User: The target is an FHA domain-containing protein from Gammaproteobacteria, possibly just one domain of it: MAEGSLCPILELRCQGKVLGRYSLEPFHSLSIGRDPGNPIVVNDPAISRHHAEIFTLSTQRRDVVIKDLGSTNGTRVRGQRIERQILEIGDVIQLGSHELVLVRS

The starting minibinder is: QSELEALIEELIDEVLSVITSEKLLNEFIDFLSENKSEISRMARAKDNGKYLKEVRRMFRKHLKKIKKKAKKAEAQ

This is the structural model for those sequences.
Amino acid sequence: MAEGSLCPILELRCQGKVLGRYSLEPFHSLSIGRDPGNPIVVNDPAISRHHAEIFTLSTQRRDVVIKDLGSTNGTRVRGQRIERQILEIGDVIQLGSHELVLVRS
Amino acid sequence: QSELEALIEELIDEVLSVITSEKLLNEFIDFLSENKSEISRMARAKDNGKYLKEVRRMFRKHLKKIKKKAKKAEAQ
């Protein structure tokens, strides 16, 4: 289909409330962590300063990859601790009391 | 979407189609991570059609490596 679709986005949520939305650009990466220098800042004591990184391969194919950066508490997707994983729309990344959710924009 | 971006998507699909294990998936992700700056620079360049052969070679080299490992795993 000629969808005219936009890149998928990441929604940062805490207790059901959306705290932020982050656009994914093809072939770019966004780091996640407690450090204010991260594009995606998660202010949560369970999260490392440089916790994980999301690399977007393509927005039309849902090729979004998450990679743990050696975080203290690990990164979980679909209830499983992961080192690296390709994400699907609707996947939830658990980050302490926060979540990052991959949604279609 | 540029011709190079479309090629990269096609090549990603091709590699993914032959991945048979989490280990091989992780190796492909590492390959992308290690080369992401170069791939990004080429994909974002004005008139990036000049990079088509280089990108194809880069991915096809990795694809050969993945296919070889996948066959070896099946034989064992």

Reply: Every structure and change in binding described here is a prediction, not a measurement.

User: Does the binder hold the target more tightly with glutamate 9 to tryptophan and isoleucine 39 to arginine?

Reply: Seemingly not; its predicted grip loosens. Neither the start nor this mutant, altered in its first and second helices, settles into a reliable pose, so contacts cannot explain the drop. The start remains the working design.

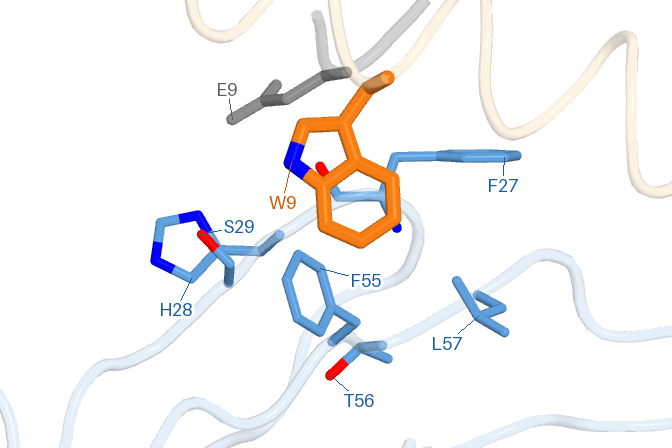
Glutamate 9 to tryptophan near the target's Phe27, Phe55 and Leu57, with the old binder laid onto the new pose, the old side chain gray, the new one orange and target residues blue. These views use one predicted model apiece and draw its polar contacts as dashes; a bond that most other predictions lack is treated as absent in the text.

User: Is the mutant with glutamate 5 to phenylalanine and lysine 36 to leucine an improvement or a regression?

Reply: A large predicted improvement, and a well-defined pose appears. Phe5, on the binder's first helix, rests against Pro26 and Phe27 in a target loop. Leu36, on the second, meets the target's Phe27, Ser29 and Phe55. Charged side chains are costly to bury, so greasy ones probably suit this aromatic patch better, though the credit cannot be divided between them. This becomes the working design.

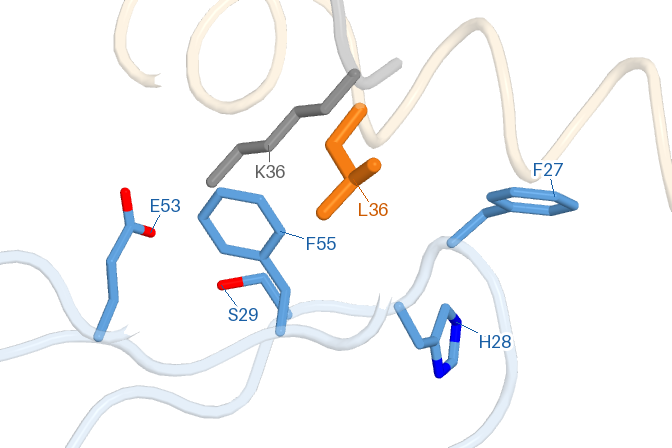
Lysine 36 to leucine, with the target's Phe27, Ser29 and Phe55.

User: Are phenylalanine 5 to leucine, glutamate 9 to tyrosine and leucine 32 to methionine going to make it bind worse?

Reply: Yes, worse in the predictions, so they are dropped. Leu5 keeps the target's Phe27 but no longer reaches Pro26. Tyr9 still lies against the target's Phe27 and Ser58, without glutamate's hydrogen bond to that serine. Met32, on the second helix, keeps the target's Leu57 but loses Phe55. Any of these losses could contribute.

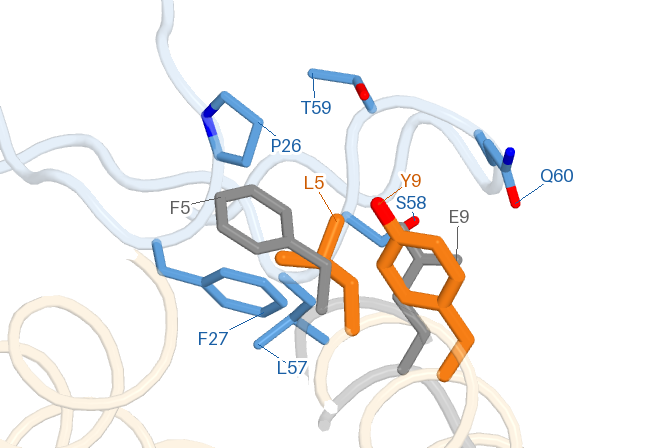
Glutamate 9 to tyrosine and phenylalanine 5 to leucine, with the target's Pro26, Phe27 and Ser58.

User: Is it a worse binder than the working design after glutamate 9 to glutamine, leucine 25 to isoleucine and aspartate 30 to glutamate?

Reply: Yes, it is predicted to bind far worse, with no dependable pose. In the working design, which stays, Glu9 hydrogen-bonds to the target's Ser58, Leu25 touches its Ile86, and Asp30 forms salt bridges with Lys67 and Arg84 on its strands. The swaps look mild, but they remove a charge, move a branch and lengthen an acid, which together may spoil the fit.

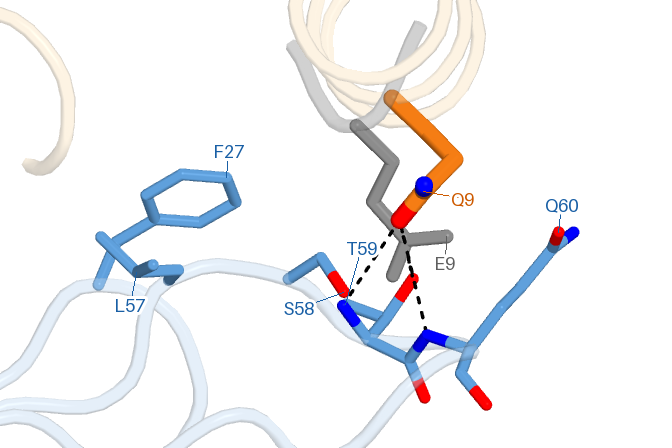
Glutamate 9 to glutamine, with the target's Phe27, Ser58 and Thr59.

User: Should aspartate 13 to glutamate, aspartate 30 to proline and isoleucine 39 to leucine go into affinity maturation?

Reply: No; they seem to undermine predicted binding severely, leaving the pose uncertain. The binder's Asp13 pairs with the target's Arg61, though near the like-charged Asp63, while Ile39 makes no lasting contact. Proline 30 is a plausible culprit, since it cannot form aspartate's salt bridges and tends to break helices, but it is not tested alone.

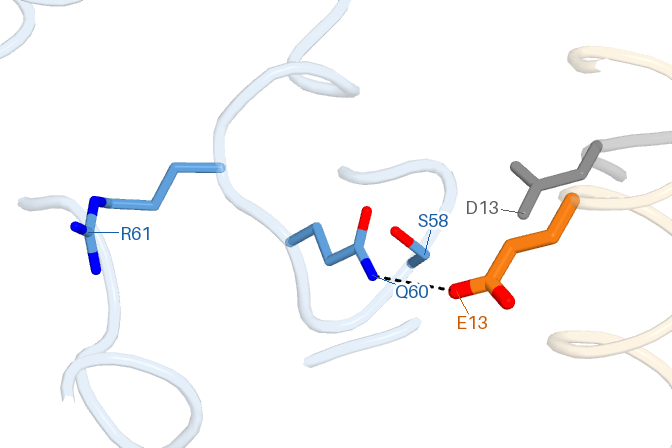
Aspartate 13 to glutamate, with the target's Ser58, Gln60 and Arg61.

User: Briefly: isoleucine 29 to lysine with leucine 36 to phenylalanine, and binding?

Reply: The pair greatly impairs predicted binding and is discarded. The binder's Ile29 normally sits against the target's Val65 and Arg84, where lysine would bring charge to a greasy side chain and repel the arginine. Phenylalanine may be too bulky for Leu36's place beside the target's Phe27 and Phe55. The mutant has no trustworthy pose to check either idea against.

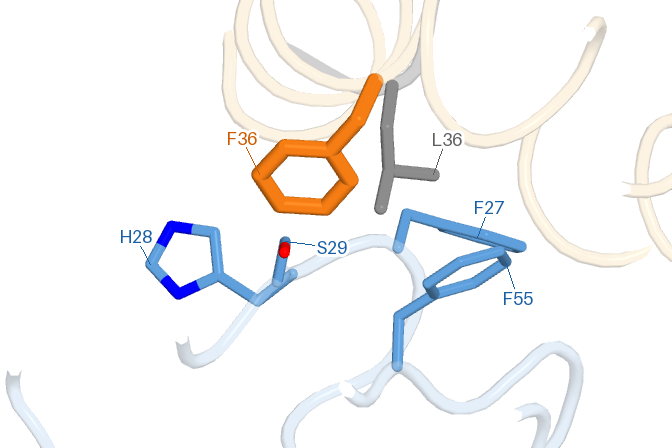
Leucine 36 to phenylalanine near the target's Phe27 and Phe55, with the mutant laid onto the earlier design's pose.

User: Does the mutant with leucine 36 to lysine and alanine 43 to leucine hold on more tightly?

Reply: Seemingly not; its modelled grip loosens sharply and the pose becomes unreliable, so the working design stands. The binder's Ala43 only grazes the target's Phe27, whereas Leu36 nestles between that ring and Phe55. Restoring the original lysine there probably does the damage, though two things change at once.

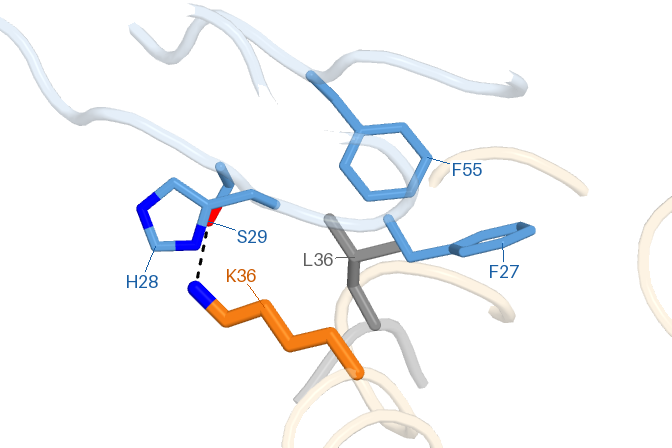
Leucine 36 to lysine, with the target's Phe27, Ser29 and Phe55.

User: Do phenylalanine 5 to valine, asparagine 26 to aspartate and aspartate 30 to tyrosine make an improvement or a regression?

Reply: A predicted regression, and none is kept. Val5 holds the target's Phe27 but misses Pro26. The binder's Asp26 turns asparagine's simple contact with the target's Arg84 into a salt bridge, but Tyr30 merely leans on that arginine, giving up the bridges to it and Lys67. Elsewhere, new contacts form with the target's Thr59, Ile86 and His28, while links to Arg61 and Glu53 disappear. The gains apparently do not cover the losses.

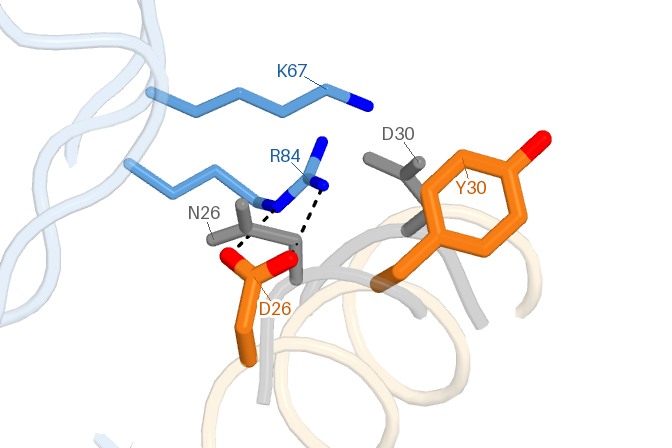
Aspartate 30 to tyrosine and asparagine 26 to aspartate, with the target's Lys67 and Arg84.

User: Is it going to bind worse with leucine 25 to glycine, isoleucine 29 to lysine and leucine 36 to serine?

Reply: Yes, far worse by prediction, with no clear placement on the target, so this mutant is set aside. All three mutations strip hydrophobic side chains from the second helix, which uses them to cover the target's Ile86, Val65, Phe27 and Phe55. Glycine may also weaken the helix itself.

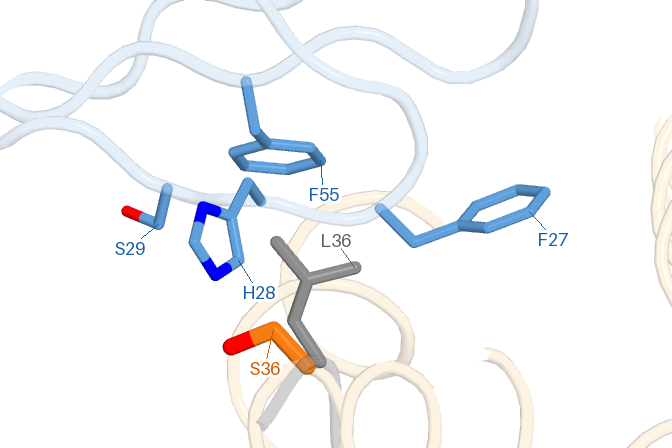
Leucine 36 to serine near the target's Phe27 and Phe55, with the mutant laid onto the earlier design's pose.

User: Is it a worse binder after aspartate 13 to lysine and serine 33 to leucine?

Reply: Yes, it is expected to bind worse, and both are left out. Lys13 loses the salt bridge to the target's Arg61 and just brushes Gln60. Leu33, on the second helix, touches the target's Glu53, Phe55 and Lys67 but cannot make serine's hydrogen bond to Glu53. The binder's Ile29 gains the target's Phe55, while its Ile12 loses Leu57. Added greasy contact seems a poor trade for polar pairings here.

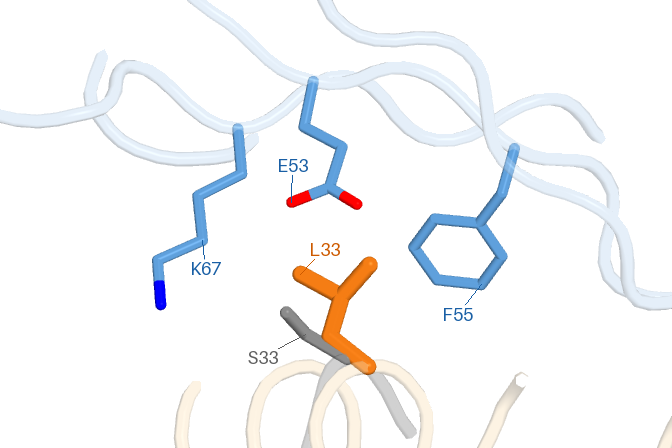
Serine 33 to leucine, with the target's Glu53, Phe55 and Lys67.

User: Should phenylalanine 5 to glutamine, serine 33 to alanine and arginine 44 to glutamine go into affinity maturation?

Reply: No; they seem to weaken modelled binding. Gln5 makes no stable contact where phenylalanine covers the target's Pro26 and Phe27. Ala33 keeps the target's Phe55 but lacks the hydroxyl for Glu53. At binder position 44, a hydrogen bond to the target's Pro26 backbone gives way to one with His28.

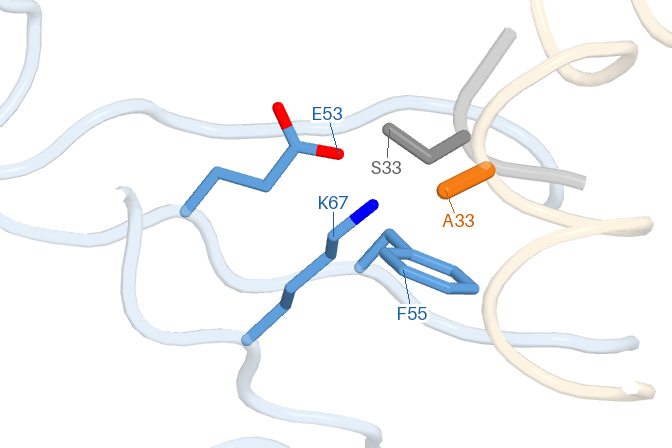
Serine 33 to alanine, with the target's Glu53, Phe55 and Lys67.

User: Briefly: isoleucine 8 to leucine, isoleucine 12 to threonine and alanine 43 to leucine, and binding?

Reply: They greatly improve predicted binding, making this the new working design. Leu8 keeps isoleucine's contact with the target's Phe27, and Leu43 now presses on the ring that alanine hardly reaches. Thr12 shifts from the target's Leu57 to Ser58, a fitting neighbor for a small polar residue. The binder's Leu16 and Phe28 take up Leu57, and its Ser40 meets the target's His28, although the Asp13 bridge to the target's Arg61 goes.

Fuller enclosure of Phe27 and Leu57 may explain the gain, but no mutation is isolated. Leu43's presence here also points to Lys36 as the trouble in their earlier pairing.

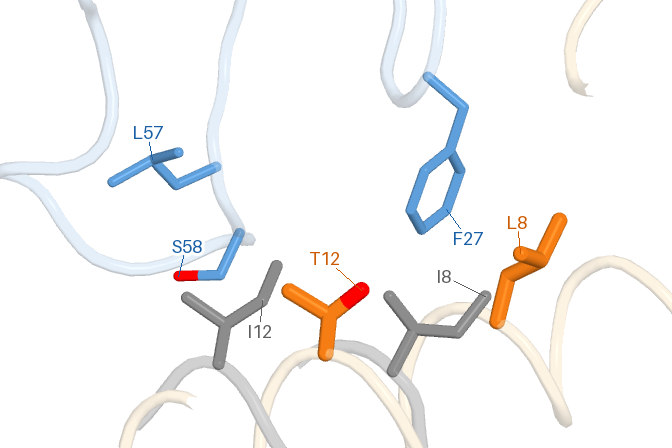
Isoleucine 12 to threonine and isoleucine 8 to leucine, with the target's Phe27, Leu57 and Ser58.

User: Does it hold on more tightly with arginine 44 to lysine and leucine 52 to glutamate?

Reply: Seemingly not; its computed grip loosens, so neither is adopted. Lys44 skims the target's His28 just as arginine does, and position 52, on the binder's third helix, has no consistent target contact either way. The binder's Phe28 and Ser40 lose the target's Leu57 and His28, but the mutated residues' own contacts do not explain why.

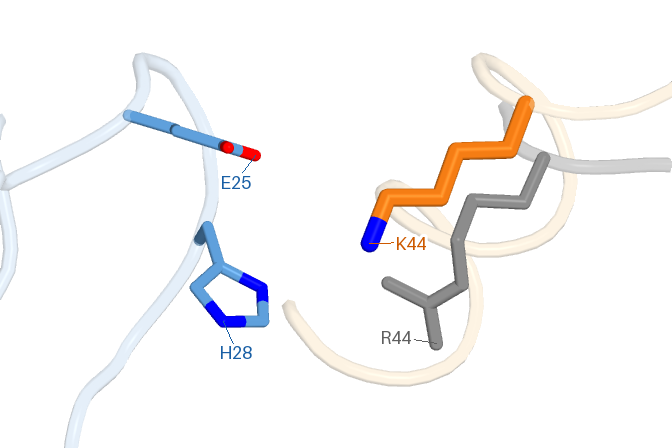
Arginine 44 to lysine, with the target's Glu25 and His28.

User: Is aspartate 30 to phenylalanine with serine 40 to alanine an improvement or a regression?

Reply: A large predicted regression, leaving the working design unchanged. Phe30 scarcely reaches the target's Lys67 and Arg84 and cannot form aspartate's salt bridges. Ala40 leaves the target's His28 and only grazes Phe27. The binder's Phe28, Ile29 and Leu32 also lose contacts, though its Leu16 gains the target's Arg61. Asp30 may help hold the whole second helix in place.

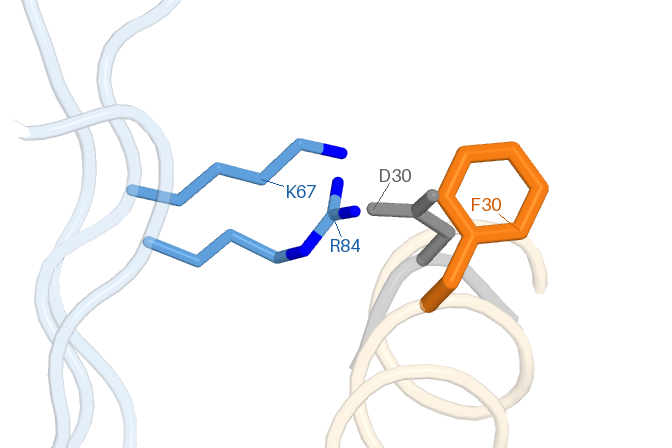
Aspartate 30 to phenylalanine, with the target's Lys67 and Arg84.

User: Are leucine 8 to alanine and glutamate 9 to arginine going to make it bind worse?

Reply: Yes, worse in the predictions, and they are not carried forward. Ala8 still touches the target's Phe27 but has less surface to offer, and Arg9 leaves that ring for Thr59. The binder's Phe28 and Ser40 again lose their partners. Thinner cover around Phe27 is a plausible cause.

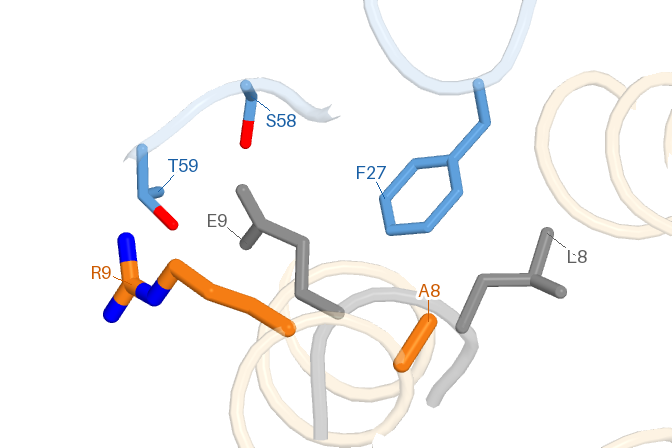
Glutamate 9 to arginine and leucine 8 to alanine, with the target's Phe27, Ser58 and Thr59.

User: Is it a worse binder after arginine 44 to lysine and lysine 72 to alanine?

Reply: No, it is predicted to bind about the same, so the working design stays. Lys44 sits more fully against the target's His28, and position 72, on the third helix, stays out of the interface. Since Lys44 is tolerated here, the earlier drop probably comes from leucine 52 to glutamate, perhaps by disturbing the binder's own fold.

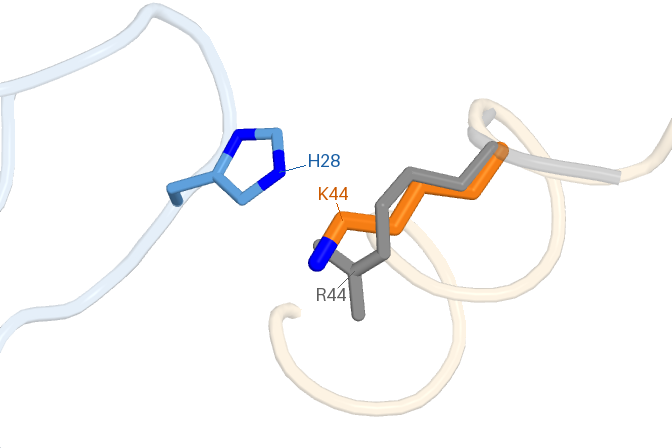
Arginine 44 to lysine, with the target's His28.

User: Which design comes out best?

Reply: The one combining glutamate 5 to phenylalanine, isoleucine 8 to leucine, isoleucine 12 to threonine, lysine 36 to leucine and alanine 43 to leucine. It has a confident modelled interface and is predicted to bind far better than the start: QSELFALLEELTDEVLSVITSEKLLNEFIDFLSENLSEISRMLRAKDNGKYLKEVRRMFRKHLKKIKKKAKKAEAQ

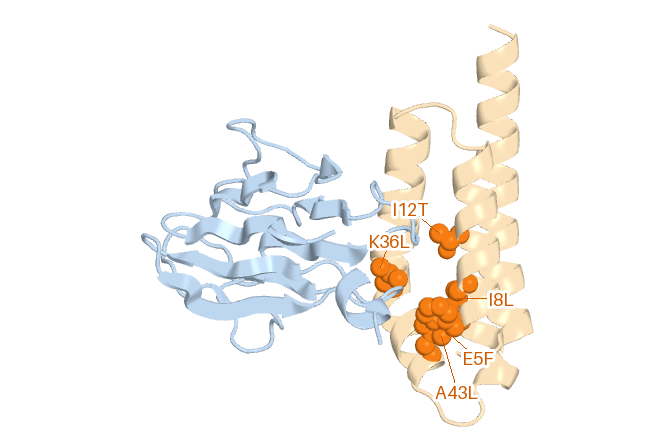
The whole final complex, with the target pale blue, the binder pale orange and side chains that differ from the start as orange spheres.

User: What does this target want from a binder?

Reply: The predictions favor hydrophobic cover for the target's Phe27, Phe55 and Leu57. On the binder, that means phenylalanine at 5, leucines at 8, 36 and 43 and the stem of Glu9 around Phe27, with Leu16, Phe28 and Leu32 over Leu57. Leu32 and Leu36 also cover Phe55, and Ile29 covers the target's Val65.

Nearby, they favor short polar binder side chains: Asp30 for the target's Lys67 and Arg84, Ser33 for Glu53 and Lys67, Thr12 beside Ser58 and Ser40 beside His28.

Because the mutations come in groups, the cautions are inferences. Avoid lysine at binder positions 29 and 36, bulkier or polar replacements for Leu36, smaller side chains at 5, and giving up Asp30 or the Ser33 hydroxyl. Leu52 also seems worth keeping, even though it lies outside the interface.